Interviewer: How does an antibody grip a largely helical surface where greasy side chains sit among charged ones? That is the problem posed by this carrier domain-containing protein from an Anaerolineae bacterium.

Target: MPASPLLSLDDFCRLIANELQLDLGAVRPEARFVEDLLVDSIRMVDLLLRLEEMQITFPIEAMWDVKTVEDAYRAYMQGASAGGQAPAEARAG

Starting antibody Fv: VH: EVQLVESGGGLVQPGGSLRLSCAASGFKYSLIFWHWVRQAPGKGLEWVASIFPFMAQPSYADSVKGRFTISADTSKNTAYLQMNSLRAEDTAVYYCARYGYKGLDYWGQGTLVTVSS VL: DIQMTQSPSSLSASVGDRVTITCRASQSIKDYLAWYQQKPGKAPKLLIYSAYTLQSGVPSRFSGSRSGTDFTLTISSLQPEDFATYYCQQSHSIPLTFGQGTKVEIK

This is the structural model for those sequences.
Amino acid sequence: MPASPLLSLDDFCRLIANELQLDLGAVRPEARFVEDLLVDSIRMVDLLLRLEEMQITFPIEAMWDVKTVEDAYRAYMQGASAGGQAPAEARAG
Amino acid sequence: EVQLVESGGGLVQPGGSLRLSCAASGFKYSLIFWHWVRQAPGKGLEWVASIFPFMAQPSYADSVKGRFTISADTSKNTAYLQMNSLRAEDTAVYYCARYGYKGLDYWGQGTLVTVSS
Amino acid sequence: DIQMTQSPSSLSASVGDRVTITCRASQSIKDYLAWYQQKPGKAPKLLIYSAYTLQSGVPSRFSGSRSGTDFTLTISSLQPEDFATYYCQQSHSIPLTFGQGTKVEIK
């Protein structure tokens, strides 16, 4: 029934922290990649290349609008919904 | 097989222009973070420019800013280096390289650019 | 810009020798340091990335280490094919920067 499970926000934050060598406590949903985590474009490319290698679907074109960790998670969730996530909720009616 | 192949080098007079090309083939992944690295005769390696077509603006070494332009055509898996206002100190072998996971893991064979009267 | 100061500029060694090349970063680059080998007339070849990790196909006699901003490439027992020029490179931030190189020559 379920497709491949989606990463939780917590799991997504752990992935980012591990890949970017950041303190997990600092990788909060509201944290900004540039201003708060001091992550530059080359580190973001490292993350994207890791995701592609792991075959995780991620909408790379959305990266222009990503400022915070939760922005990235939202883009991940959007790409996962386009790529065959678990079935949508049934509607009353 | 995985390859990067540069072309477009040659002899040019100071103030002239050249366009280098780097064609990629055989890569498993569609994402290529392109870099140009040059090496003057008998000298060390110098990073020149980089581009990742889907993110970040191109970046350039101070020595080439305003004169060189890096670009990529993702439909052809090809990167370019447009070199304008060439100077004698631009004489070098120009390598195309891919930034893989945390390093430049694939390099082309290099193409020689000679800037001389 | 992050400057990479590599030493020595050249060294002479015999087959079987332990060879150590050092590279100092002008500021913290964490573990974002790569080592390359270049033979005459050839493109550079990635040996080590992330300061410690051997690239696939690289012999285990090569190793990397870090102490603060000081990085070391060690060849535990020099082989004939290891006579080459070695470069460090930081990938912490753009602009990417290389050390000036270390030429390893036969004694």
């Amino acid at each position: 029934m379920p497709a491949s499970p989606l990463l939780s926000l917590d799991d997504f934050c752990r992935l980012i922290a591990n890949e970017l060598q950041l303190d997990l406590g600092a990788v909060r949903p509201e944290a900004r990649f540039v201003e708060d985590l001091l992550v530059d474009s080359i580190r973001m490319v490292d993350l994207l290349l890791r995701l592609e290698e792991m075959q995780i679907t991620f909408p790379i074109e959305a990266m222009w609008d990503v400022k915070t960790v939760e922005d990235a998670y939202r883009a991940y969730m959007q790409g996962a919904s386009a790529g065959g996530q678990a079935p949508a909720e049934a509607r009353a009616g | 097989e995985v390859q990067l192949v540069e072309s477009g080098g040659g002899l040019v007079q100071p103030g002239g222009s050249l366009r280098l090309s780097c064609a990629a083939s055989g890569f498993k992944y569609s994402l290529i973070f392109w870099h140009w690295v040059r090496q003057a005769p008998g000298k060390g390696l110098e990073w020149v420019a980089s581009i990742f077509p889907f993110m970040a603006q191109p970046s350039y070494a101070d020595s080439v800013k305003g004169r060189f332009t890096i670009s990529a055509d993702t439909s052809k898996n090809t990167a370019y280096l447009q070199m304008n206002s060439l100077r004698a100190e631009d004489t070098a072998v120009y390598y195309c390289a891919r930034y893989g996971y945390k390093g430049l893991d694939y390099w082309g064979q290099g193409t020689l650019v000679t800037v001389s009267s | 810009d992050i400057q990479m100061t590599q030493s020595p500029s050249s060294l002479s060694a015999s087959v079987g020798d332990r060879v150590t090349i050092t590279c100092r970063a002008s500021q913290s680059i964490k573990d974002y340091l790569a080592w390359y080998q270049q033979k005459p007339g050839k493109a550079p070849k990635l040996l080590i990335y992330s300061a410690y990790t051997l690239q696939s196909g690289v012999p285990s006699r090569f190793s990397g280490s870090r102490s603060g901003t000081d990085f070391t490439l060690t060849i535990s027992s020099l082989q004939p094919e290891d006579f080459a020029t070695y470069y460090c490179q930081q990938s912490h931030s753009i602009p990417l920067t290389f050390g000036q190189g270390t030429k390893v020559e036969i004694k």

Designer: It has to cover hydrophobic surface without leaving buried charges unpartnered. All structures and binding changes here are predictions, not measurements. HC and LC mark the antibody's heavy and light chains, each numbered sequentially; residues without a chain label are the target's.

Interviewer: The first candidate combines HC Phe33Thr, HC Phe54Leu and LC Tyr32Asp. What do those rings touch?

Designer: HC Phe33 rests on Ile42 and Val45, and LC Tyr32 on Arg43. HC Phe54 meets Ile60 and has a backbone hydrogen bond to Trp64. This candidate is expected to be a much weaker binder than the start. No reliable pose emerges, so the loss cannot be traced to particular contacts.

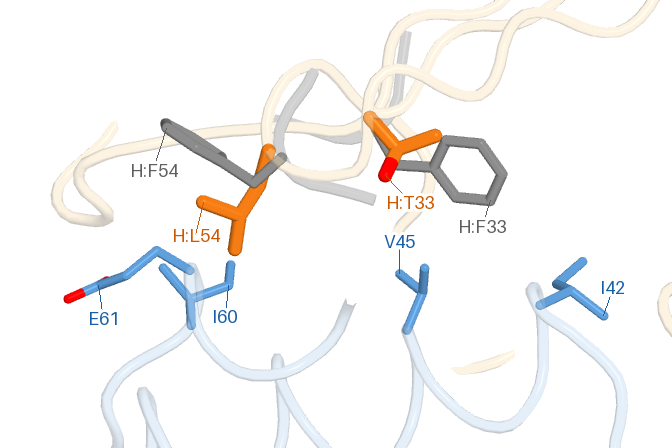
HC Phe54Leu and HC Phe33Thr are overlaid on the earlier pose, with old side chains gray, new ones orange, and target Ile42, Val45 and Ile60 blue. Here and below, any dashes link polar atoms that lie close in one sampled model; some don't hold up in repeat predictions, and the text doesn't count them.

Interviewer: What about HC Tyr99Thr with LC Tyr32Lys?

Designer: HC Tyr99 lies against Ile42 and Asp46 and hydrogen-bonds to Arg43 and Asp46; LC Tyr32 touches Arg43. Expect a far weaker binder, with no dependable pose. Threonine may be too short, and lysine may repel Arg43.

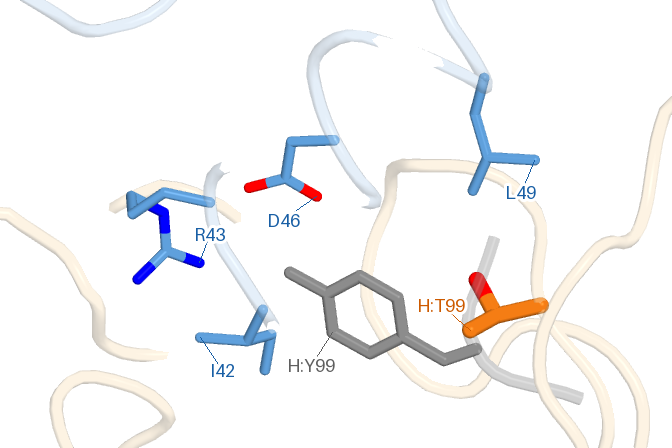
HC Tyr99Thr is overlaid on the earlier pose near target Ile42, Arg43 and Asp46.

Interviewer: And HC Phe52Tyr with HC Lys102Trp?

Designer: The phenylalanine contacts Val45, the lysine Asp46. The pair is expected to give a weaker binder. Its placement is too uncertain to show why.

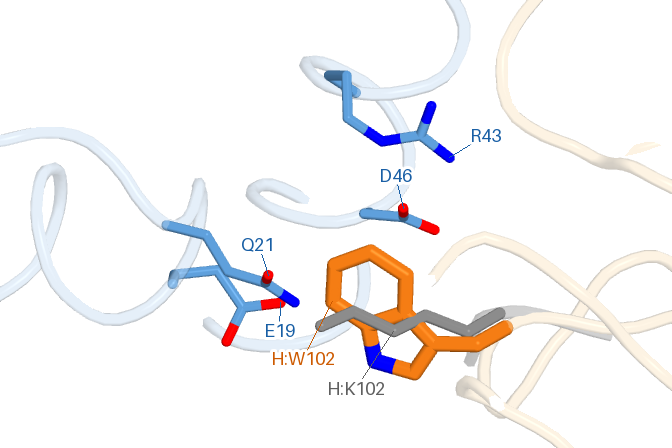
HC Lys102Trp is overlaid on the earlier pose near target Glu19 and Asp46.

Interviewer: What follows from HC Leu31Ile and HC Tyr99Ile?

Designer: HC Leu31 leans on Ile60, while HC Tyr99 links Ile42, Arg43 and Asp46. A much weaker binder is predicted. There is no trustworthy pose, though isoleucine's inability to supply tyrosine's hydrogen bonds may contribute.

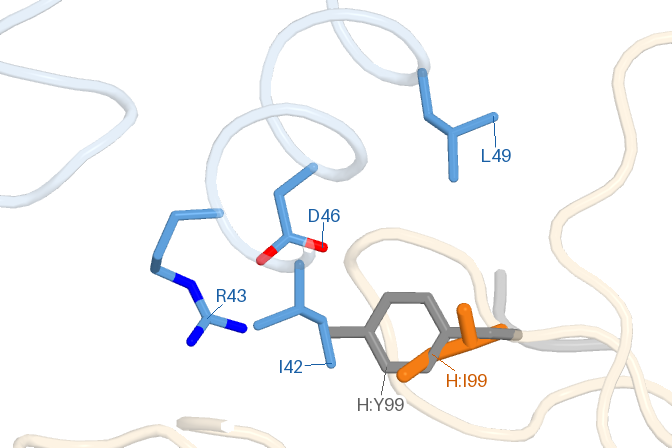
HC Tyr99Ile is overlaid on the earlier pose near target Ile42 and Asp46.

Interviewer: How about LC Tyr32Leu with LC Ser93Ile?

Designer: The tyrosine sits against Arg43; the serine grazes Asp40 and Ile42. This is expected to be a weaker binder. Leucine hardly reaches Arg43, isoleucine finds no lasting partner, and HC Leu31 loses Ile60. A flat ring may suit arginine's flat charged group better.

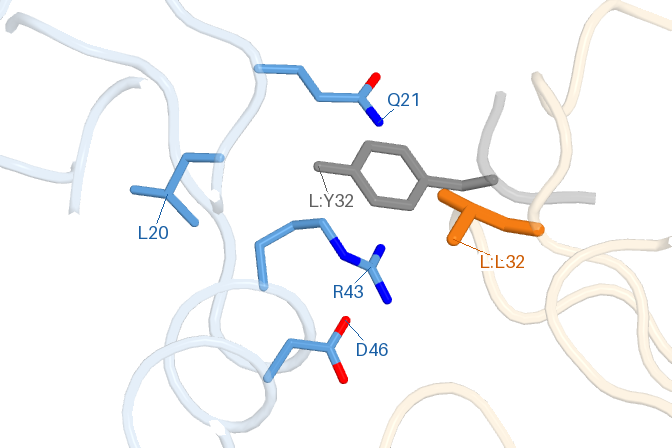
LC Tyr32Leu appears with target Gln21 and Arg43.

Interviewer: And HC Leu31Gly with HC Tyr99Gly?

Designer: The originals cover Ile60 and the patch around Asp46, respectively. The prediction is a far weaker binder, so the start remains the best design so far. No pose is convincing; plausibly, glycine both removes packing and loosens the loops.

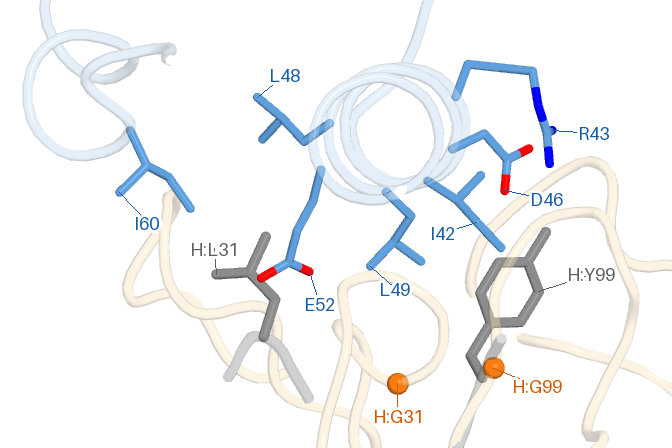
HC Tyr99Gly and HC Leu31Gly are overlaid on the earlier pose near target Ile42, Asp46 and Ile60.

Interviewer: What happens with HC Phe54Leu, HC Ala56Gly and LC Ile94Glu?

Designer: HC Phe54 has its Ile60 contact and backbone bond to Trp64; the other two only brush Ser41. This candidate is expected to be a stronger binder, and all three mutations carry forward. HC Leu54 nestles against Met63 and Trp64, LC Glu94 meets Ile42, and HC Gly56 has no stable contact. Leucine may fit that hydrophobic patch well, but it also appears in the first candidate, so credit belongs to the combination.

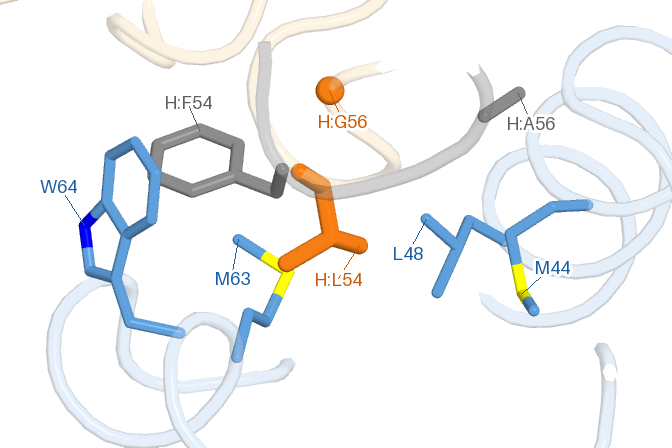
HC Phe54Leu and HC Ala56Gly appear near target Met63 and Trp64, with the old binder overlaid on the new pose.

Interviewer: From there, what do HC Phe33Leu and HC Tyr101Asn do?

Designer: HC Phe33 now covers Ser41, Ile42 and Val45. HC Tyr101 hydrogen-bonds to Glu19 and touches it, Asp46, Leu49 and Arg50. Predicted binding is about the same, and neither mutation is kept. Leucine retains the ring's partners, while asparagine just skims Leu49. HC Lys102 loses a backbone bond to Asp46, but LC Leu96 gains Ile42, perhaps compensating.

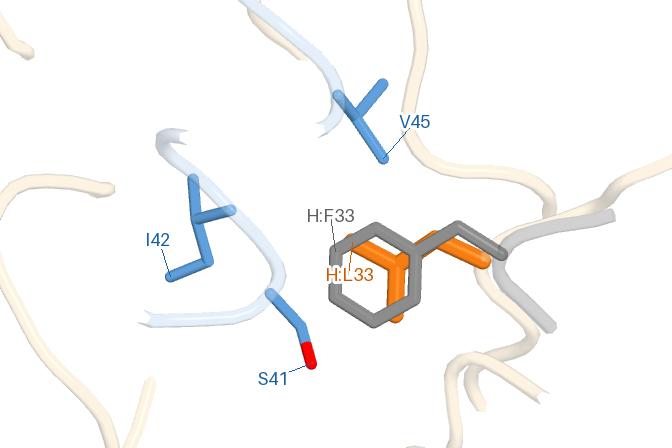
HC Phe33Leu appears with target Ser41, Ile42 and Val45.

Interviewer: What about HC Tyr99Phe with LC Tyr32Phe?

Designer: HC Tyr99 contacts Ile42, Val45 and Asp46, hydrogen-bonding to the last. LC Tyr32 bonds to Gln21 and rests on Arg43. The result is expected to be a much weaker binder. The rings keep only Ile42 and Arg43, respectively, and HC Tyr101 and HC Lys102 lose Glu19. The missing hydroxyls probably help organize this polar region.

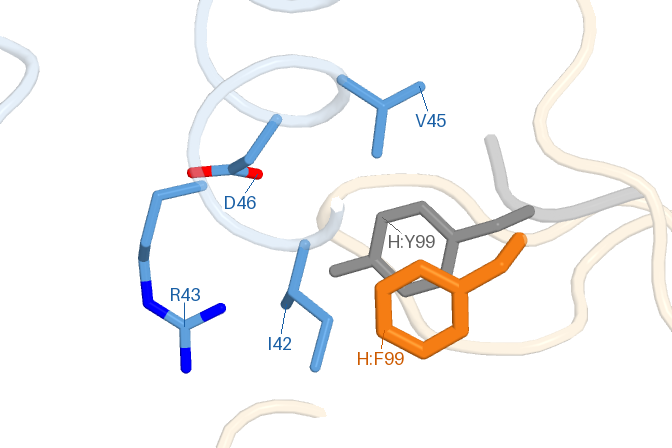
HC Tyr99Phe appears with target Ile42, Arg43, Val45 and Asp46.

Interviewer: And HC Ser30Pro with LC Ser91Tyr?

Designer: HC Ser30 scarcely reaches Ile60; LC Ser91 has a backbone hydrogen bond to Arg43. A stronger binder is expected, making this the best design so far. Proline contacts Ile60, plus Glu89 and Ala90 near the target's end, and HC Tyr29 gains Leu49. LC Tyr91 merely grazes Ile42 and Arg43, and HC Tyr101 and HC Lys102 let go of Glu19, so those links seem dispensable. Proline may add packing and stiffen its loop, though its effect is not isolated.

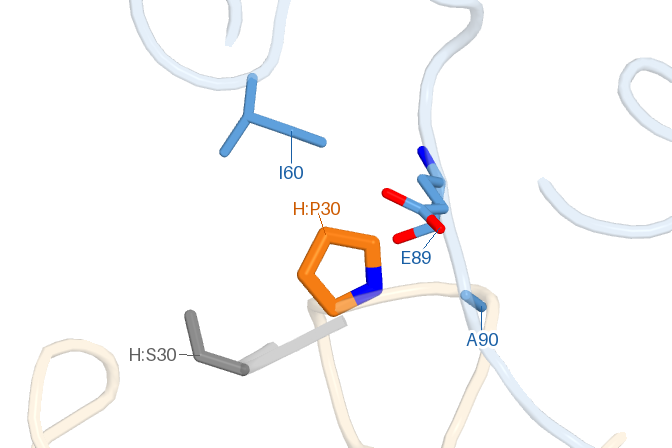
HC Ser30Pro appears with target Ile60, Glu89 and Ala90.

Interviewer: What does HC Phe33Ile do alone?

Designer: The ring still covers Ser41, Ile42 and Val45. With isoleucine, the design is expected to be a weaker binder. Those partners remain, but HC Leu31 loses Met63, HC Phe52 trades Leu48 for Ser41, and HC Met55 loses Val34. Since leucine seems tolerated here, branching next to the backbone may be what unsettles the neighbors.

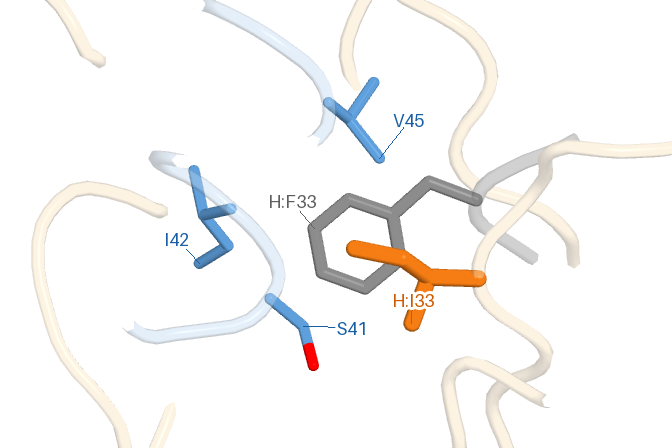
HC Phe33Ile appears with target Ser41, Ile42 and Val45.

Interviewer: And HC Tyr101Arg?

Designer: The tyrosine now lies along Asp46, Leu49 and Glu53, hydrogen-bonding to Glu53. Arginine is expected to make a stronger binder and is kept. It contacts Asp46, Leu49 and Arg50 and forms a salt bridge with Glu53. That attraction apparently outweighs the like charge of nearby Arg50.

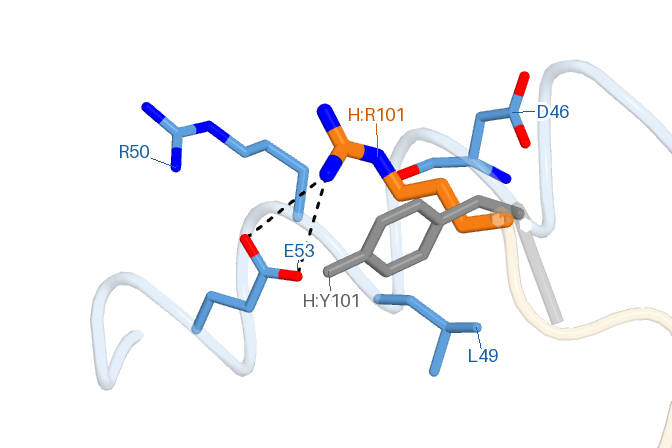
HC Tyr101Arg appears with target Asp46, Leu49, Arg50 and Glu53.

Interviewer: How do HC Leu31Ile and HC Pro58Ile fare?

Designer: HC Leu31 now spans Ile60, Met63 and Trp64; HC Pro58 has no consistent contact. This candidate is expected to be a far weaker binder than the best design so far. Neither isoleucine holds the target, and the pose shifts. Despite gains such as an HC Arg101 salt bridge to Glu19, HC Tyr29 loses Leu49, HC Pro30 loses Ile60 and HC Phe33 loses Ser41. Altered branching or the lost proline could be responsible.

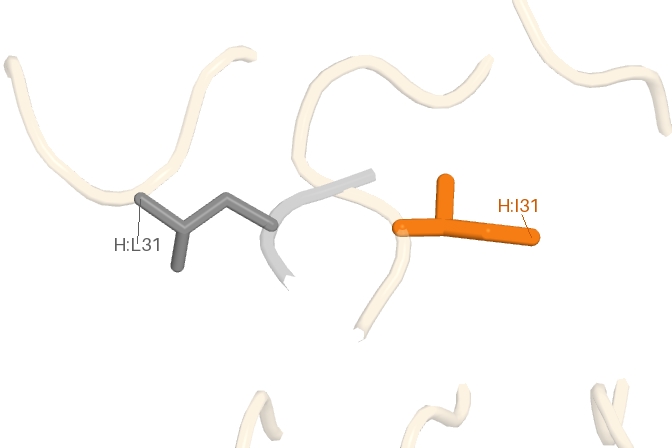
HC Leu31Ile appears with the old binder overlaid on the new pose and no target residue close enough to draw.

Interviewer: What about HC Tyr99Phe by itself?

Designer: The tyrosine still touches Ile42 and Val45 and bonds to Asp46. Without its hydroxyl, a weaker binder is predicted. Phenylalanine keeps both hydrophobic partners but loses Asp46, and LC Glu94 loses Ile42. This isolates the hydroxyl, whose value likely lies in that hydrogen bond.

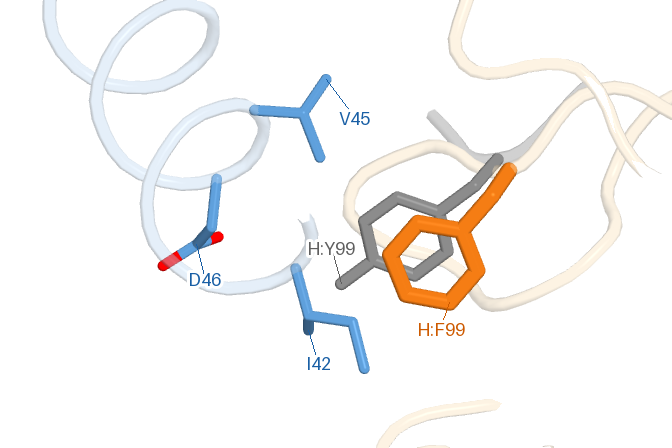
HC Tyr99Phe appears with target Ile42, Val45 and Asp46.

Interviewer: And HC Leu31Ile, HC Gln57Met and LC Ser93Asn together?

Designer: The leucine spans Ile60, Met63 and Trp64, the glutamine has no regular partner, and the serine brushes Ile42. This is expected to be a weaker binder. Methionine reaches Ser41 and Met44, and asparagine hydrogen-bonds to Asp40. However, isoleucine again loses hold and the pose shifts, taking HC Tyr29 off Leu49 and Glu52 and HC Pro30 off Ile60. The repeated pattern implicates HC Leu31Ile without isolating it.

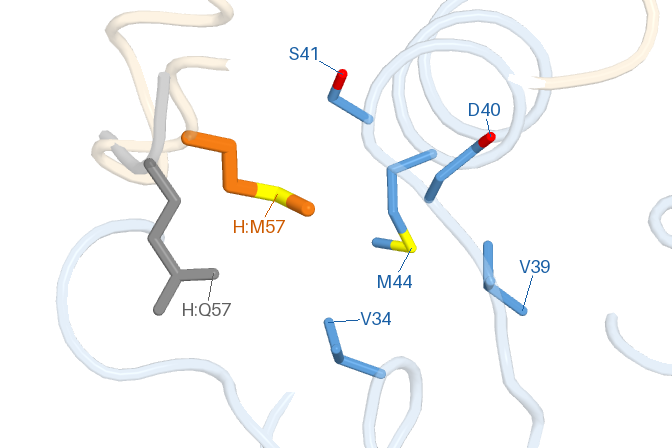
HC Gln57Met appears near target Ser41 and Met44, with the old binder overlaid on the new pose.

Interviewer: Which design comes out best overall?

Designer: The one carrying HC Ser30Pro, HC Phe54Leu, HC Ala56Gly, HC Tyr101Arg, LC Ser91Tyr and LC Ile94Glu. It is expected to be a much stronger binder than the start, and its interface is modelled with confidence.

Final design: VH: EVQLVESGGGLVQPGGSLRLSCAASGFKYPLIFWHWVRQAPGKGLEWVASIFPLMGQPSYADSVKGRFTISADTSKNTAYLQMNSLRAEDTAVYYCARYGRKGLDYWGQGTLVTVSS VL: DIQMTQSPSSLSASVGDRVTITCRASQSIKDYLAWYQQKPGKAPKLLIYSAYTLQSGVPSRFSGSRSGTDFTLTISSLQPEDFATYYCQQYHSEPLTFGQGTKVEIK

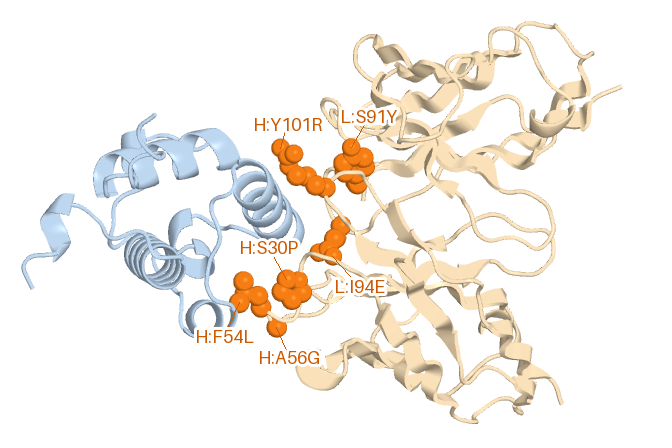
The whole final complex shows the target in pale blue, the binder in pale orange and the mutated side chains as orange spheres.

Interviewer: So what does this target want from a binder?

Designer: The predictions favor well-shaped hydrophobic cover: HC Pro30, HC Leu31 and HC Leu54 across Ile60, Met63 and Trp64, and phenylalanine, or perhaps leucine, at HC position 33 over Ile42 and Val45. HC Tyr29, HC Phe52 and HC Met55 extend that cover. For the charged residues, they favor the HC Tyr99 hydroxyl at Asp46, HC Arg101 at Glu53, and a backbone bond from LC His92 to Arg43. They disfavor replacing HC Tyr99 or putting isoleucine at HC position 33 and, judging only from combined mutations, replacing HC Leu31 or LC Tyr32.